# A minibinder against a Verrucomicrobiota nucleotidyltransferase domain

An aspartate at the head of an acidic run, Asp-Glu-Ser-Asp, marked one edge of the site on this target, a nucleotidyltransferase domain-containing protein from Verrucomicrobiota. Beside that loop lay a strand and a helix with exposed leucines. The binder, a 93-residue miniprotein, faced them with its third and fourth helices.

Target sequence: MDLRPLQELADQQTAARAAARDFARRVREALGERIEWIRLYGSLARGDWMGPDESDVDVAVVVREKTEADVRLVLSLAGEQLLRDGFVFSPRVFAPEEFQRLIDRELRLGRDILEEGVLL

Starting binder: QEISDKELEEALRKIAKDLGIPEKVVEAALKYYGQAEEENENDELYKMVKKAFKLIRKLLEAEDKGDPDNEDDIRVALLQIKFLLEKIEKYLQ

Predicted starting complex, target first:
């Protein structure tokens, strides 16, 4: 049995998680103390990530006193991360109250982020 | 609802036109889109093209939902498509 394809996927998963941490660092550098938290979620956090061609890097960013400029900045950093590391990011940017509404309504997205998410 | 190959091609051409992306990038993307994955798995250009079509499909699916909460998904996809097409253009030079 050839295990090289499984090892390659594991290496890509490690690189994708490193890219997520680099993205989070860059977001914190830009927005500072207004960042309440950043979580990796979805398949990469769960461990069922199917590689960079099939799966995104899903990241939730909660920003206190969120503005449109904050959203544009986070989206731009995600686009730059694609150029740096080759991974497609799917960021979601919430004000704290917006995220709380996902939780209050028991929506799947809120549960995925809190229950399966990894703080970055 | 499945996104057809024709819909993907039409979306690529519209996005490229709106962004001012040269026709040679569109031609390269369409050429690789029709090729077998096994023949090109290690080709960097092929990988970039495949990501571009993944993002276009993601964009079209978000637009079909019509949910206001999908605006961020649409904006992210468009920006990532732009960066990737520009990277492809640079690679072809």
């Amino acid at each position: 049995m050839d295990l090289r394809p499984l090892q390659e996927l594991a290496d890509q998963q490690t690189a994708a998680r490193a890219a997520a941490r680099d993205f989070a660092r860059r977001v914190r550098e830009a927005l500072g103390e207004r960042i309440e938290w950043i979580r990796l979620y979805g398949s990469l956090a769960r461990g069922d990530w199917m590689g960079p061609d099939e799966s995104d890097v899903d990241v939730a960013v909660v920003v206190r006193e969120k503005t449109e400029a904050d959203v544009r900045l986070v989206l731009s950093l995600a686009g730059e991360q694609l150029l740096r590391d080759g991974f497609v990011f799917s960021p979601r940017v919430f004000a704290p109250e917006e995220f709380q509404r996902l939780i209050d309504r028991e929506l799947r997205l809120g549960r995925d982020i809190l229950e399966e998410g990894v703080l970055l | 609802q499945e996104i057809s190959d024709k819909e993907l091609e039409e979306a690529l051409r519209k996005i490229a036109k709106d962004l001012g992306i040269p026709e040679k990038v569109v031609e390269a993307a369409l050429k690789y889109y029709g090729q077998a994955e096994e023949e090109n798995e290690n080709d960097e250009l092929y990988k970039m093209v495949k990501k571009a079509f993944k993002l276009i499909r993601k964009l079209l699916e978000a637009e079909d939902k019509g949910d206001p909460d999908n605006e961020d998904d649409i904006r992210v996809a468009l920006l990532q498509i732009k960066f990737l097409l520009e990277k492809i253009e640079k690679y072809l030079q």

All structures and effects on binding here came from prediction, so they are plausible estimates and not measurements. Each variant was built on the best design so far and compared with it.

## 1. Arg75 to Leu

Binder Arg75, on helix 4, formed a salt bridge with target Glu68 and lay against target Leu75. With leucine in its place, the variant underperformed in silico and was dropped. No reliable pose emerged, so loss of the charge pair was only a possible explanation.

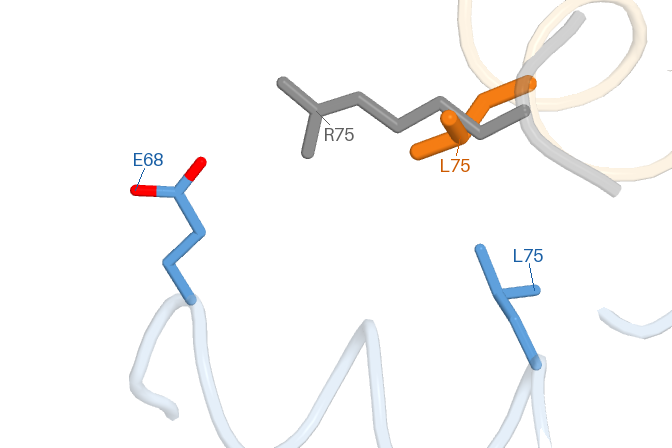
Arg75 to Leu near target Glu68 and Leu75, with the old side chain gray, the new one orange and target residues blue. Only one of the repeated predictions is pictured each time, with dashes for its possible hydrogen bonds; the text counts only contacts that most of the models share.

## 2. Phe83 to Tyr

Further along helix 4, binder Phe83 rested on Gly79, Glu80 and Leu83 of the target helix. Tyrosine here outperformed the starting design in silico and was kept. The ring had the same neighbors, lying where the glycine left room for a flat side chain. The hydroxyl may have suited the polar edge near Glu80, but no new hydrogen bond explained the gain.

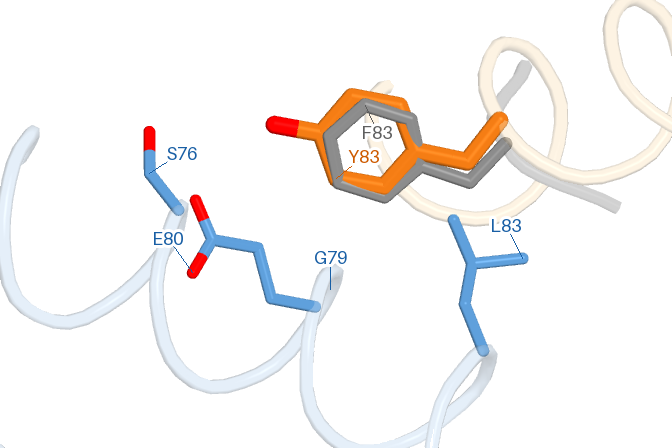
Phe83 to Tyr beside target Gly79, Glu80 and Leu83.

## 3. Arg75 to Leu, with Tyr83

Binder Arg75, still touching target Glu68 and Leu75, was changed to leucine in the Tyr83 background. This variant underperformed by a wide margin in silico. The new leucine met target Leu75 but could not pair with Glu68, suggesting that hydrophobic contact alone was a poor substitute for arginine's reach and charge.

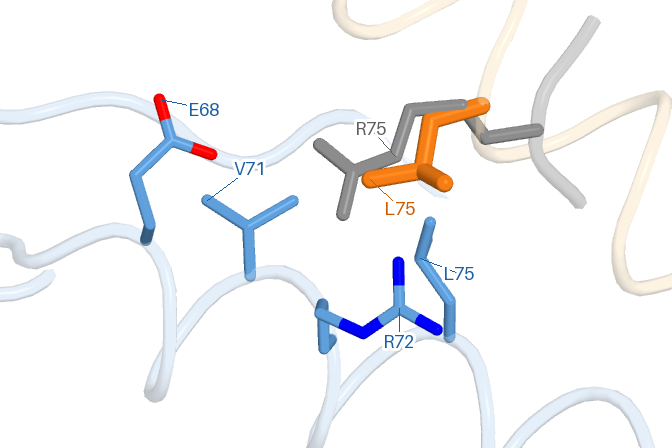
Arg75 to Leu with target Glu68, Val71, Arg72 and Leu75.

## 4. Lys54 to Phe

On helix 3, binder Lys54 made a hydrogen bond to the backbone of target Pro52 and a salt bridge with Asp56. The phenylalanine variant outperformed the best design so far in silico and was carried forward.

The ring spread across target Asp53, Glu54, Ser55 and Val88. Meanwhile binder Lys51 gave up some packing at target Gly86, but took over the Pro52 hydrogen bond, paired with Asp53 and reached Val88. Even an acidic loop has backbone and methylene surface to bury, and the ring probably covered it while neighboring lysines satisfied the charges.

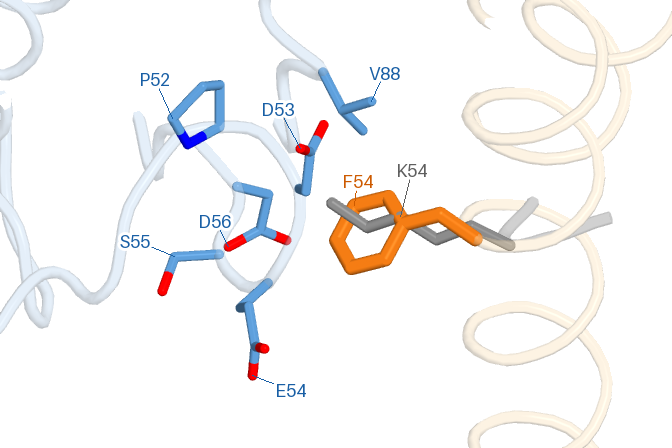
Lys54 to Phe against target residues Pro52 through Asp56 and Val88.

## 5. Lys51 to Leu

Binder Lys51 now bonded to the backbones of target Pro52 and Gly86, paired with Asp53, and leaned on Leu82 and Val88. Replacing it with leucine gave a variant that underperformed in silico and was set aside. Leucine touched only Asp53 and Gly86, and elsewhere binder Glu41 came near the like-charged target Glu8. Lysine seemed to do two jobs, packing with its stem and bonding with its tip, and leucine could not do the second.

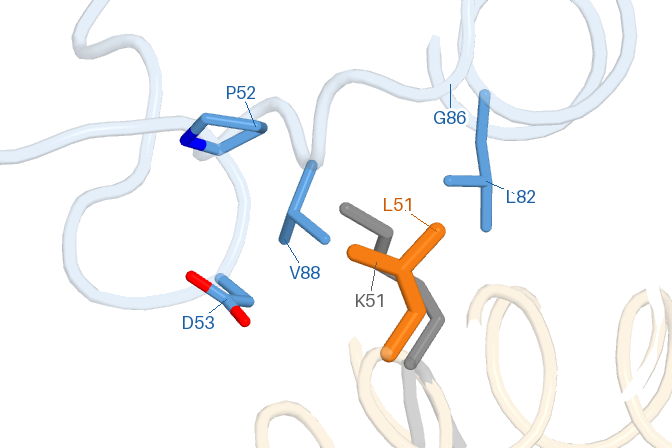
Lys51 to Leu among target Pro52, Asp53, Leu82, Gly86 and Val88.

## 6. Arg75 to Leu, with Phe54 and Tyr83

With Phe54 in place, leucine was again substituted for binder Arg75, the partner of target Glu68 and Leu75. In silico, it underperformed badly. The leucine only grazed target Leu75, and on helix 3 binder Lys51 lost its hold on target Pro52 and Val88. The arginine may therefore have helped seat the whole binder.

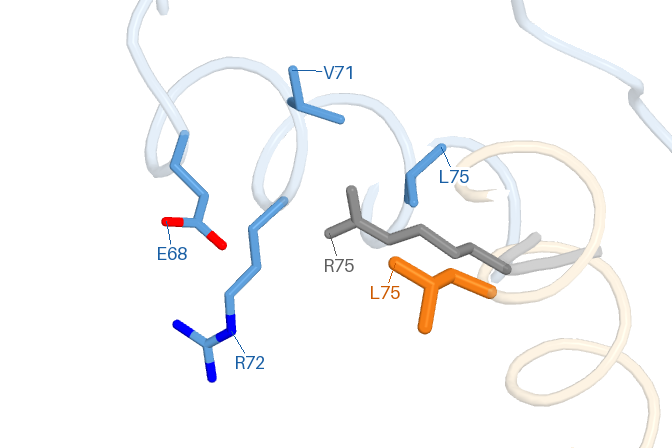
Arg75 to Leu in the Phe54 background, near target Glu68, Val71, Arg72 and Leu75.

## 7. Lys58 to Arg

Binder Lys58 lay along target Asp56 and Val88 and formed a salt bridge with the aspartate. Arginine preserved the charge, yet the variant underperformed heavily in silico. The salt bridge survived without the packing, and binder Lys51, Phe54 and Asp72 each lost contact with a target partner. The broader guanidinium group probably fitted poorly between loop and strand.

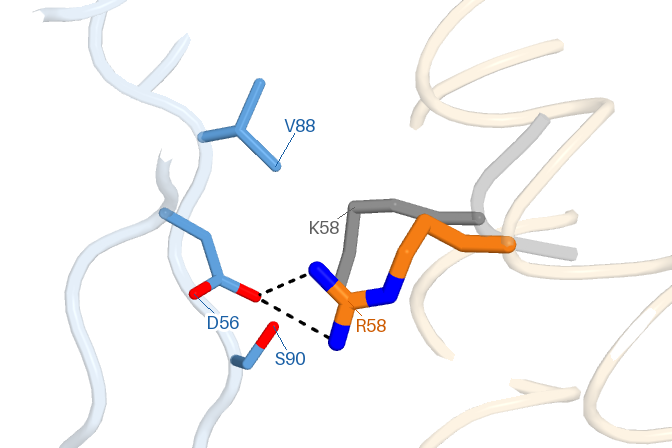
Lys58 to Arg beside target Asp56, Val88 and Ser90.

## 8. Lys50 to Gly

Binder Lys50, which lay against target Asp53 and paired with its charge, was reduced to glycine. The result was a severe underperformance in silico. Glycine made no lasting contact, and binder Phe54 and Lys58 lost some packing on the acidic loop. Both the missing salt bridge and glycine's tendency to loosen a helix could have contributed.

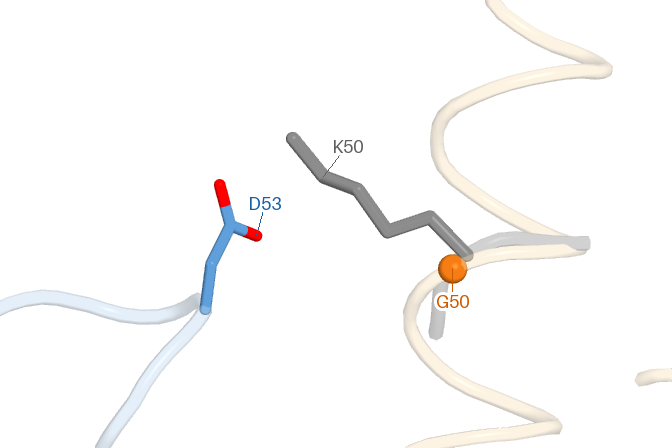
Lys50 to Gly opposite target Asp53.

## 9. Phe54 to Ser and Asp72 to Val

Binder Phe54, which covered the target's acidic loop and Val88, became serine, while binder Asp72, hydrogen-bonded to the backbone of target Val93, became valine. Together they underperformed drastically in silico. The complex had no dependable pose. Removing a ring from one helix and a polar group from the other could each have hurt, and their effects could not be separated.

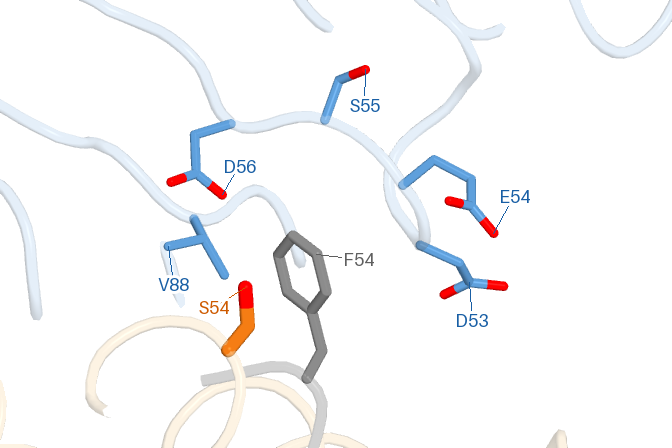
Phe54 to Ser near target Asp53 through Asp56 and Val88.

## 10. Val76 to Tyr

Binder Val76 sat between target Leu75 on the helix and Pro91 on the strand. The tyrosine variant fell far short, underperforming the best design so far in silico. Its ring left Leu75 for Pro91 and Arg92, and it bonded to the backbone of Val93. Across the interface, however, binder Lys50 and Lys51 both lost their salt bridges to target Asp53. The larger side chain apparently shifted the binder, costing more than it gained locally.

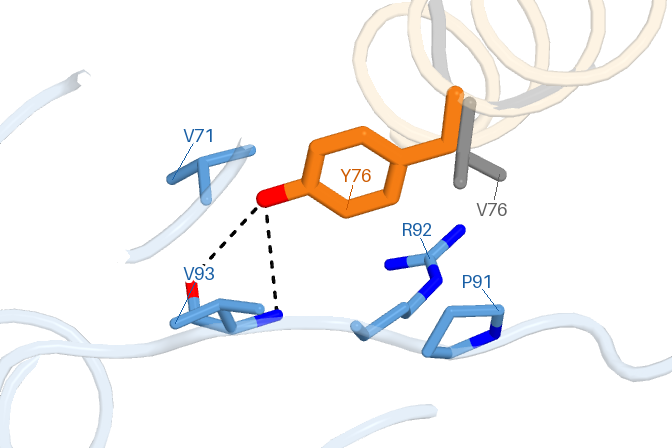
Val76 to Tyr near target Val71, Pro91, Arg92 and Val93, with the old binder laid onto the new pose.

## 11. Leu79 to Ala

Binder Leu79 contacted Leu75 and Ser76 on the target helix. Trimmed to alanine, it greatly underperformed in silico. The methyl group scarcely reached target Leu75, and the distant link from binder Lys50 to target Asp53 disappeared, as did the bond from binder Asp72 to target Val93. Hydrophobic bulk here probably steadied helix 4 against the target.

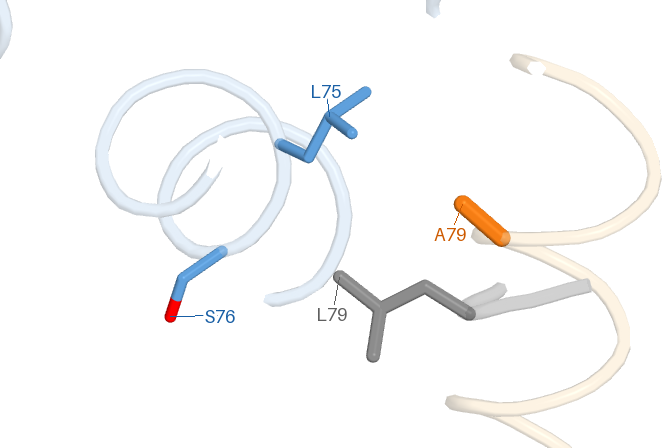
Leu79 to Ala facing target Leu75 and Ser76.

## 12. Asp73 to Ser and Arg75 to Glu

Binder Asp73 and Arg75 formed salt bridges with target Arg92 and Glu68, respectively, and the arginine also touched target Leu75. Changed to serine and glutamate, the pair underperformed in silico and was discarded. Ser73 only brushed Arg92, while Glu75 kept the leucine contact but could not pair with Glu68. Either broken bridge might have been responsible. The contacts did not explain why this cost less than leucine alone at position 75 in the same background.

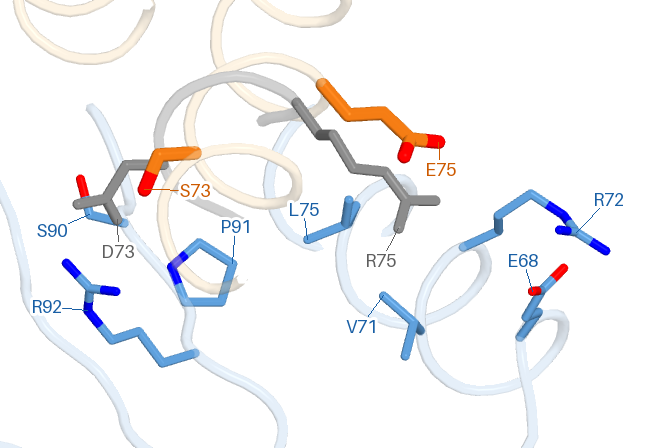
Asp73 to Ser and Arg75 to Glu near target Glu68, Leu75 and Arg92.

## 13. Phe54 to Leu

Leucine was substituted for binder Phe54, whose ring spanned target Asp53, Glu54, Ser55 and Val88. This variant underperformed sharply in silico. Leucine reached only Glu54 and Val88, and binder Lys51 lost its bond to target Pro52. The position seemed to need the broad, flat face of a ring more than hydrophobicity as such.

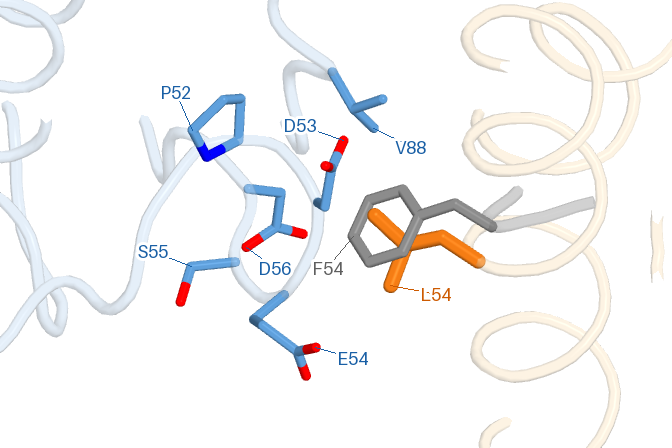
Phe54 to Leu against target residues Pro52 through Asp56 and Val88.

## 14. Asp72 to Gln

Binder Asp72 touched the target through a hydrogen bond to the Val93 backbone. Glutamine outperformed it in silico, and this variant became the best design so far. The bond was retained, the side chain now nestled against target Val71 and Val93, and binder Asp73 settled against target Arg92. A longer, neutral residue probably suited the two valines better than a short carboxylate.

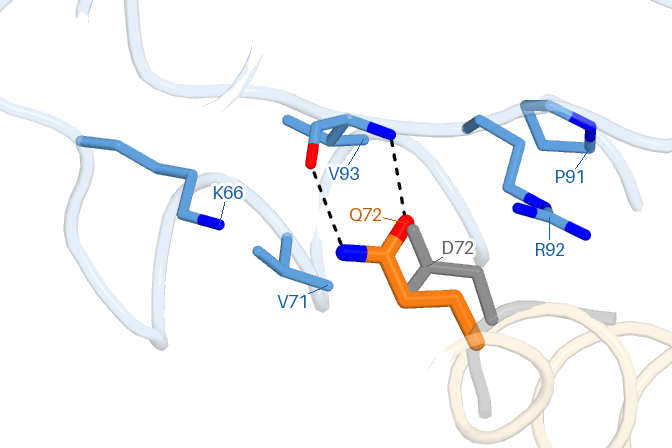
Asp72 to Gln with target Val71, Pro91, Arg92 and Val93.

## 15. Leu55 to Ile and Leu79 to Ile

Binder Leu55 rested against target Val88, and binder Leu79 against target Leu75 and Ser76. Both became isoleucine. In silico the combination outperformed the best design so far, and both substitutions were kept. Ile55 still met Val88, Ile79 met only Leu75, and binder Lys58 gained a hydrogen bond to target Ser90. The altered branching may have adjusted how the helices sat, but neither substitution could be credited alone.

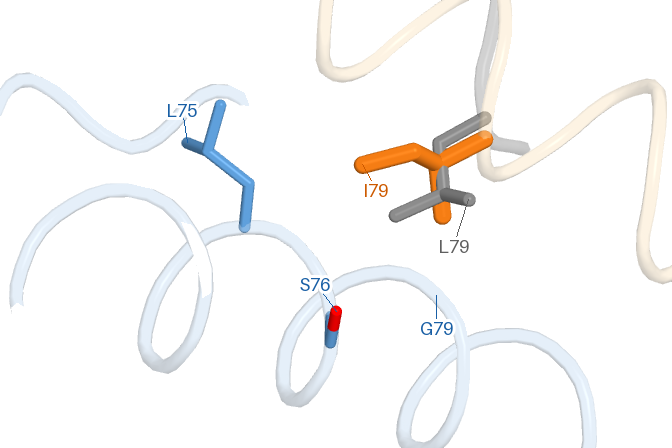
Leu79 to Ile beside target Leu75, Ser76 and Gly79.

## 16. Ile79 to Gln

Binder Ile79, in contact with target Leu75, was exchanged for glutamine. The variant underperformed in silico and was not retained. Glutamine only skimmed target Leu75 and Ser76, and binder Tyr83 lost contact with target Glu80. Taken with the alanine result, this suggested that the position needed both bulk and nonpolar character.

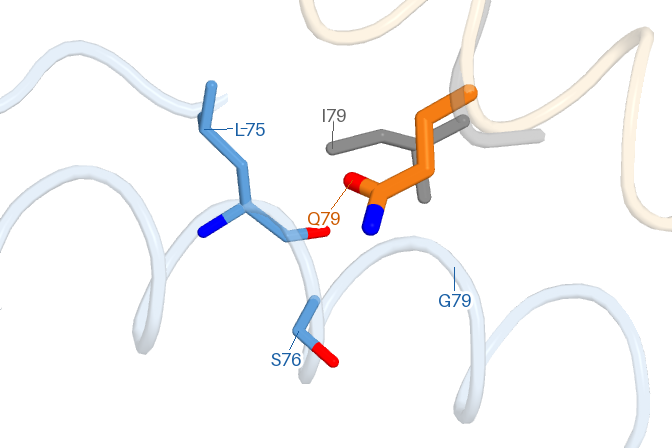
Ile79 to Gln facing target Leu75, Ser76 and Gly79.

## 17. Ile21 to Val

Binder Ile21 lay in a loop and had no persistent contact with the target. Valine performed about equally in silico, so isoleucine stayed. The valine was also out of contact, as expected for a small change away from the interface.

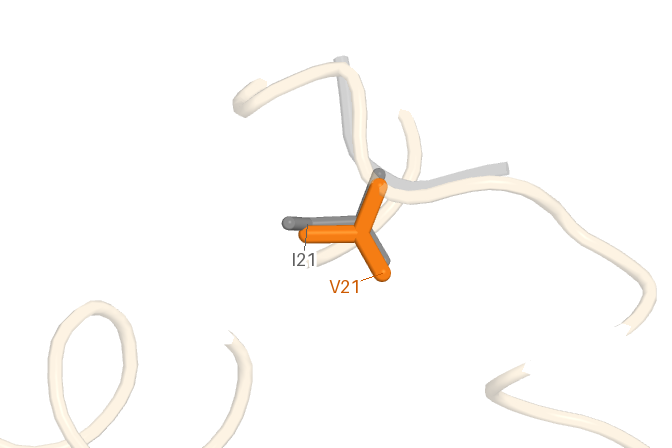
Ile21 to Val, with no target residue close enough to be drawn.

## 18. Gln80 to Ser

Binder Gln80 leaned on target Leu82 and hydrogen-bonded to the backbone of Phe89. With serine, the design roughly matched the best design so far in silico, and glutamine was left in place. Serine made only glancing contact with target Gly79 and Leu82. The Phe89 bond vanished, along with that from binder Lys58 to target Ser90. These bonds may have added little overall, since burying a polar group also costs its interactions with water.

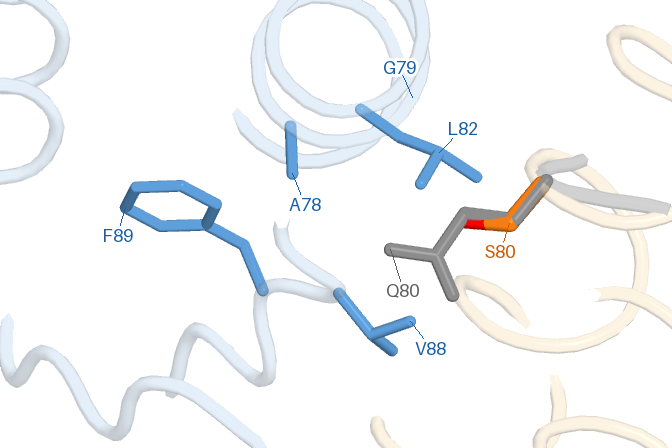
Gln80 to Ser near target Gly79, Leu82, Val88 and Phe89.

## What this target wants from a binder

The best design overall was variant 15, carrying Phe54, Ile55, Gln72, Ile79 and Tyr83. It far outperformed the starting binder in silico, with a confidently predicted interface.

Final binder: QEISDKELEEALRKIAKDLGIPEKVVEAALKYYGQAEEENENDELYKMVKKAFFIIRKLLEAEDKGDPDNEQDIRVALIQIKYLLEKIEKYLQ

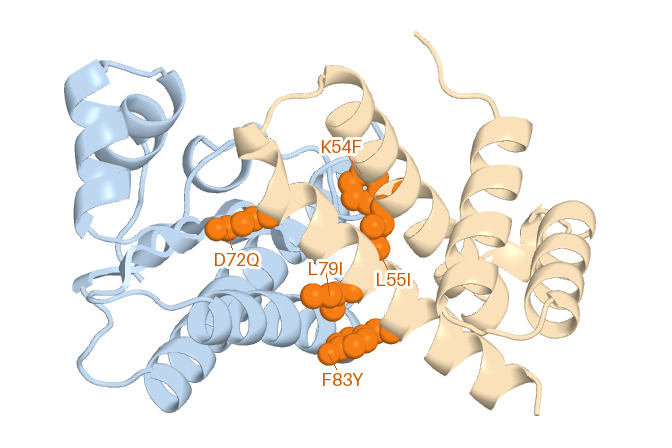
The final complex, with the target pale blue, the binder pale orange and side chains that differ from the start as orange spheres.

On helix 3, the predictions favored an aromatic ring at binder position 54, covering the target's acidic loop and Val88. Around it they favored lysines at 50 and 51 for target Asp53, and at 58 for target Asp56. An aliphatic residue at 55 completed the contact with Val88.

On helix 4, they favored a compact valine at binder position 76 and a branched hydrophobic residue at 79, both against target Leu75, with tyrosine at 83 over target Gly79. Glutamine at 72 combined a backbone hydrogen bond with packing against the target's valines. Arginine was preferred at 75, opposite target Glu68. Binder Asp73 paired with target Arg92 but was never changed alone, and position 80 tolerated serine.

The substitutions to avoid, by these predictions, were those that removed the charge at binder positions 50, 51 or 75, replaced the ring at 54 with leucine, made 79 small or polar, or put a bulkier group at 58 or 76. Keeping a charge or adding a local contact was not enough when the binder lost its fit elsewhere.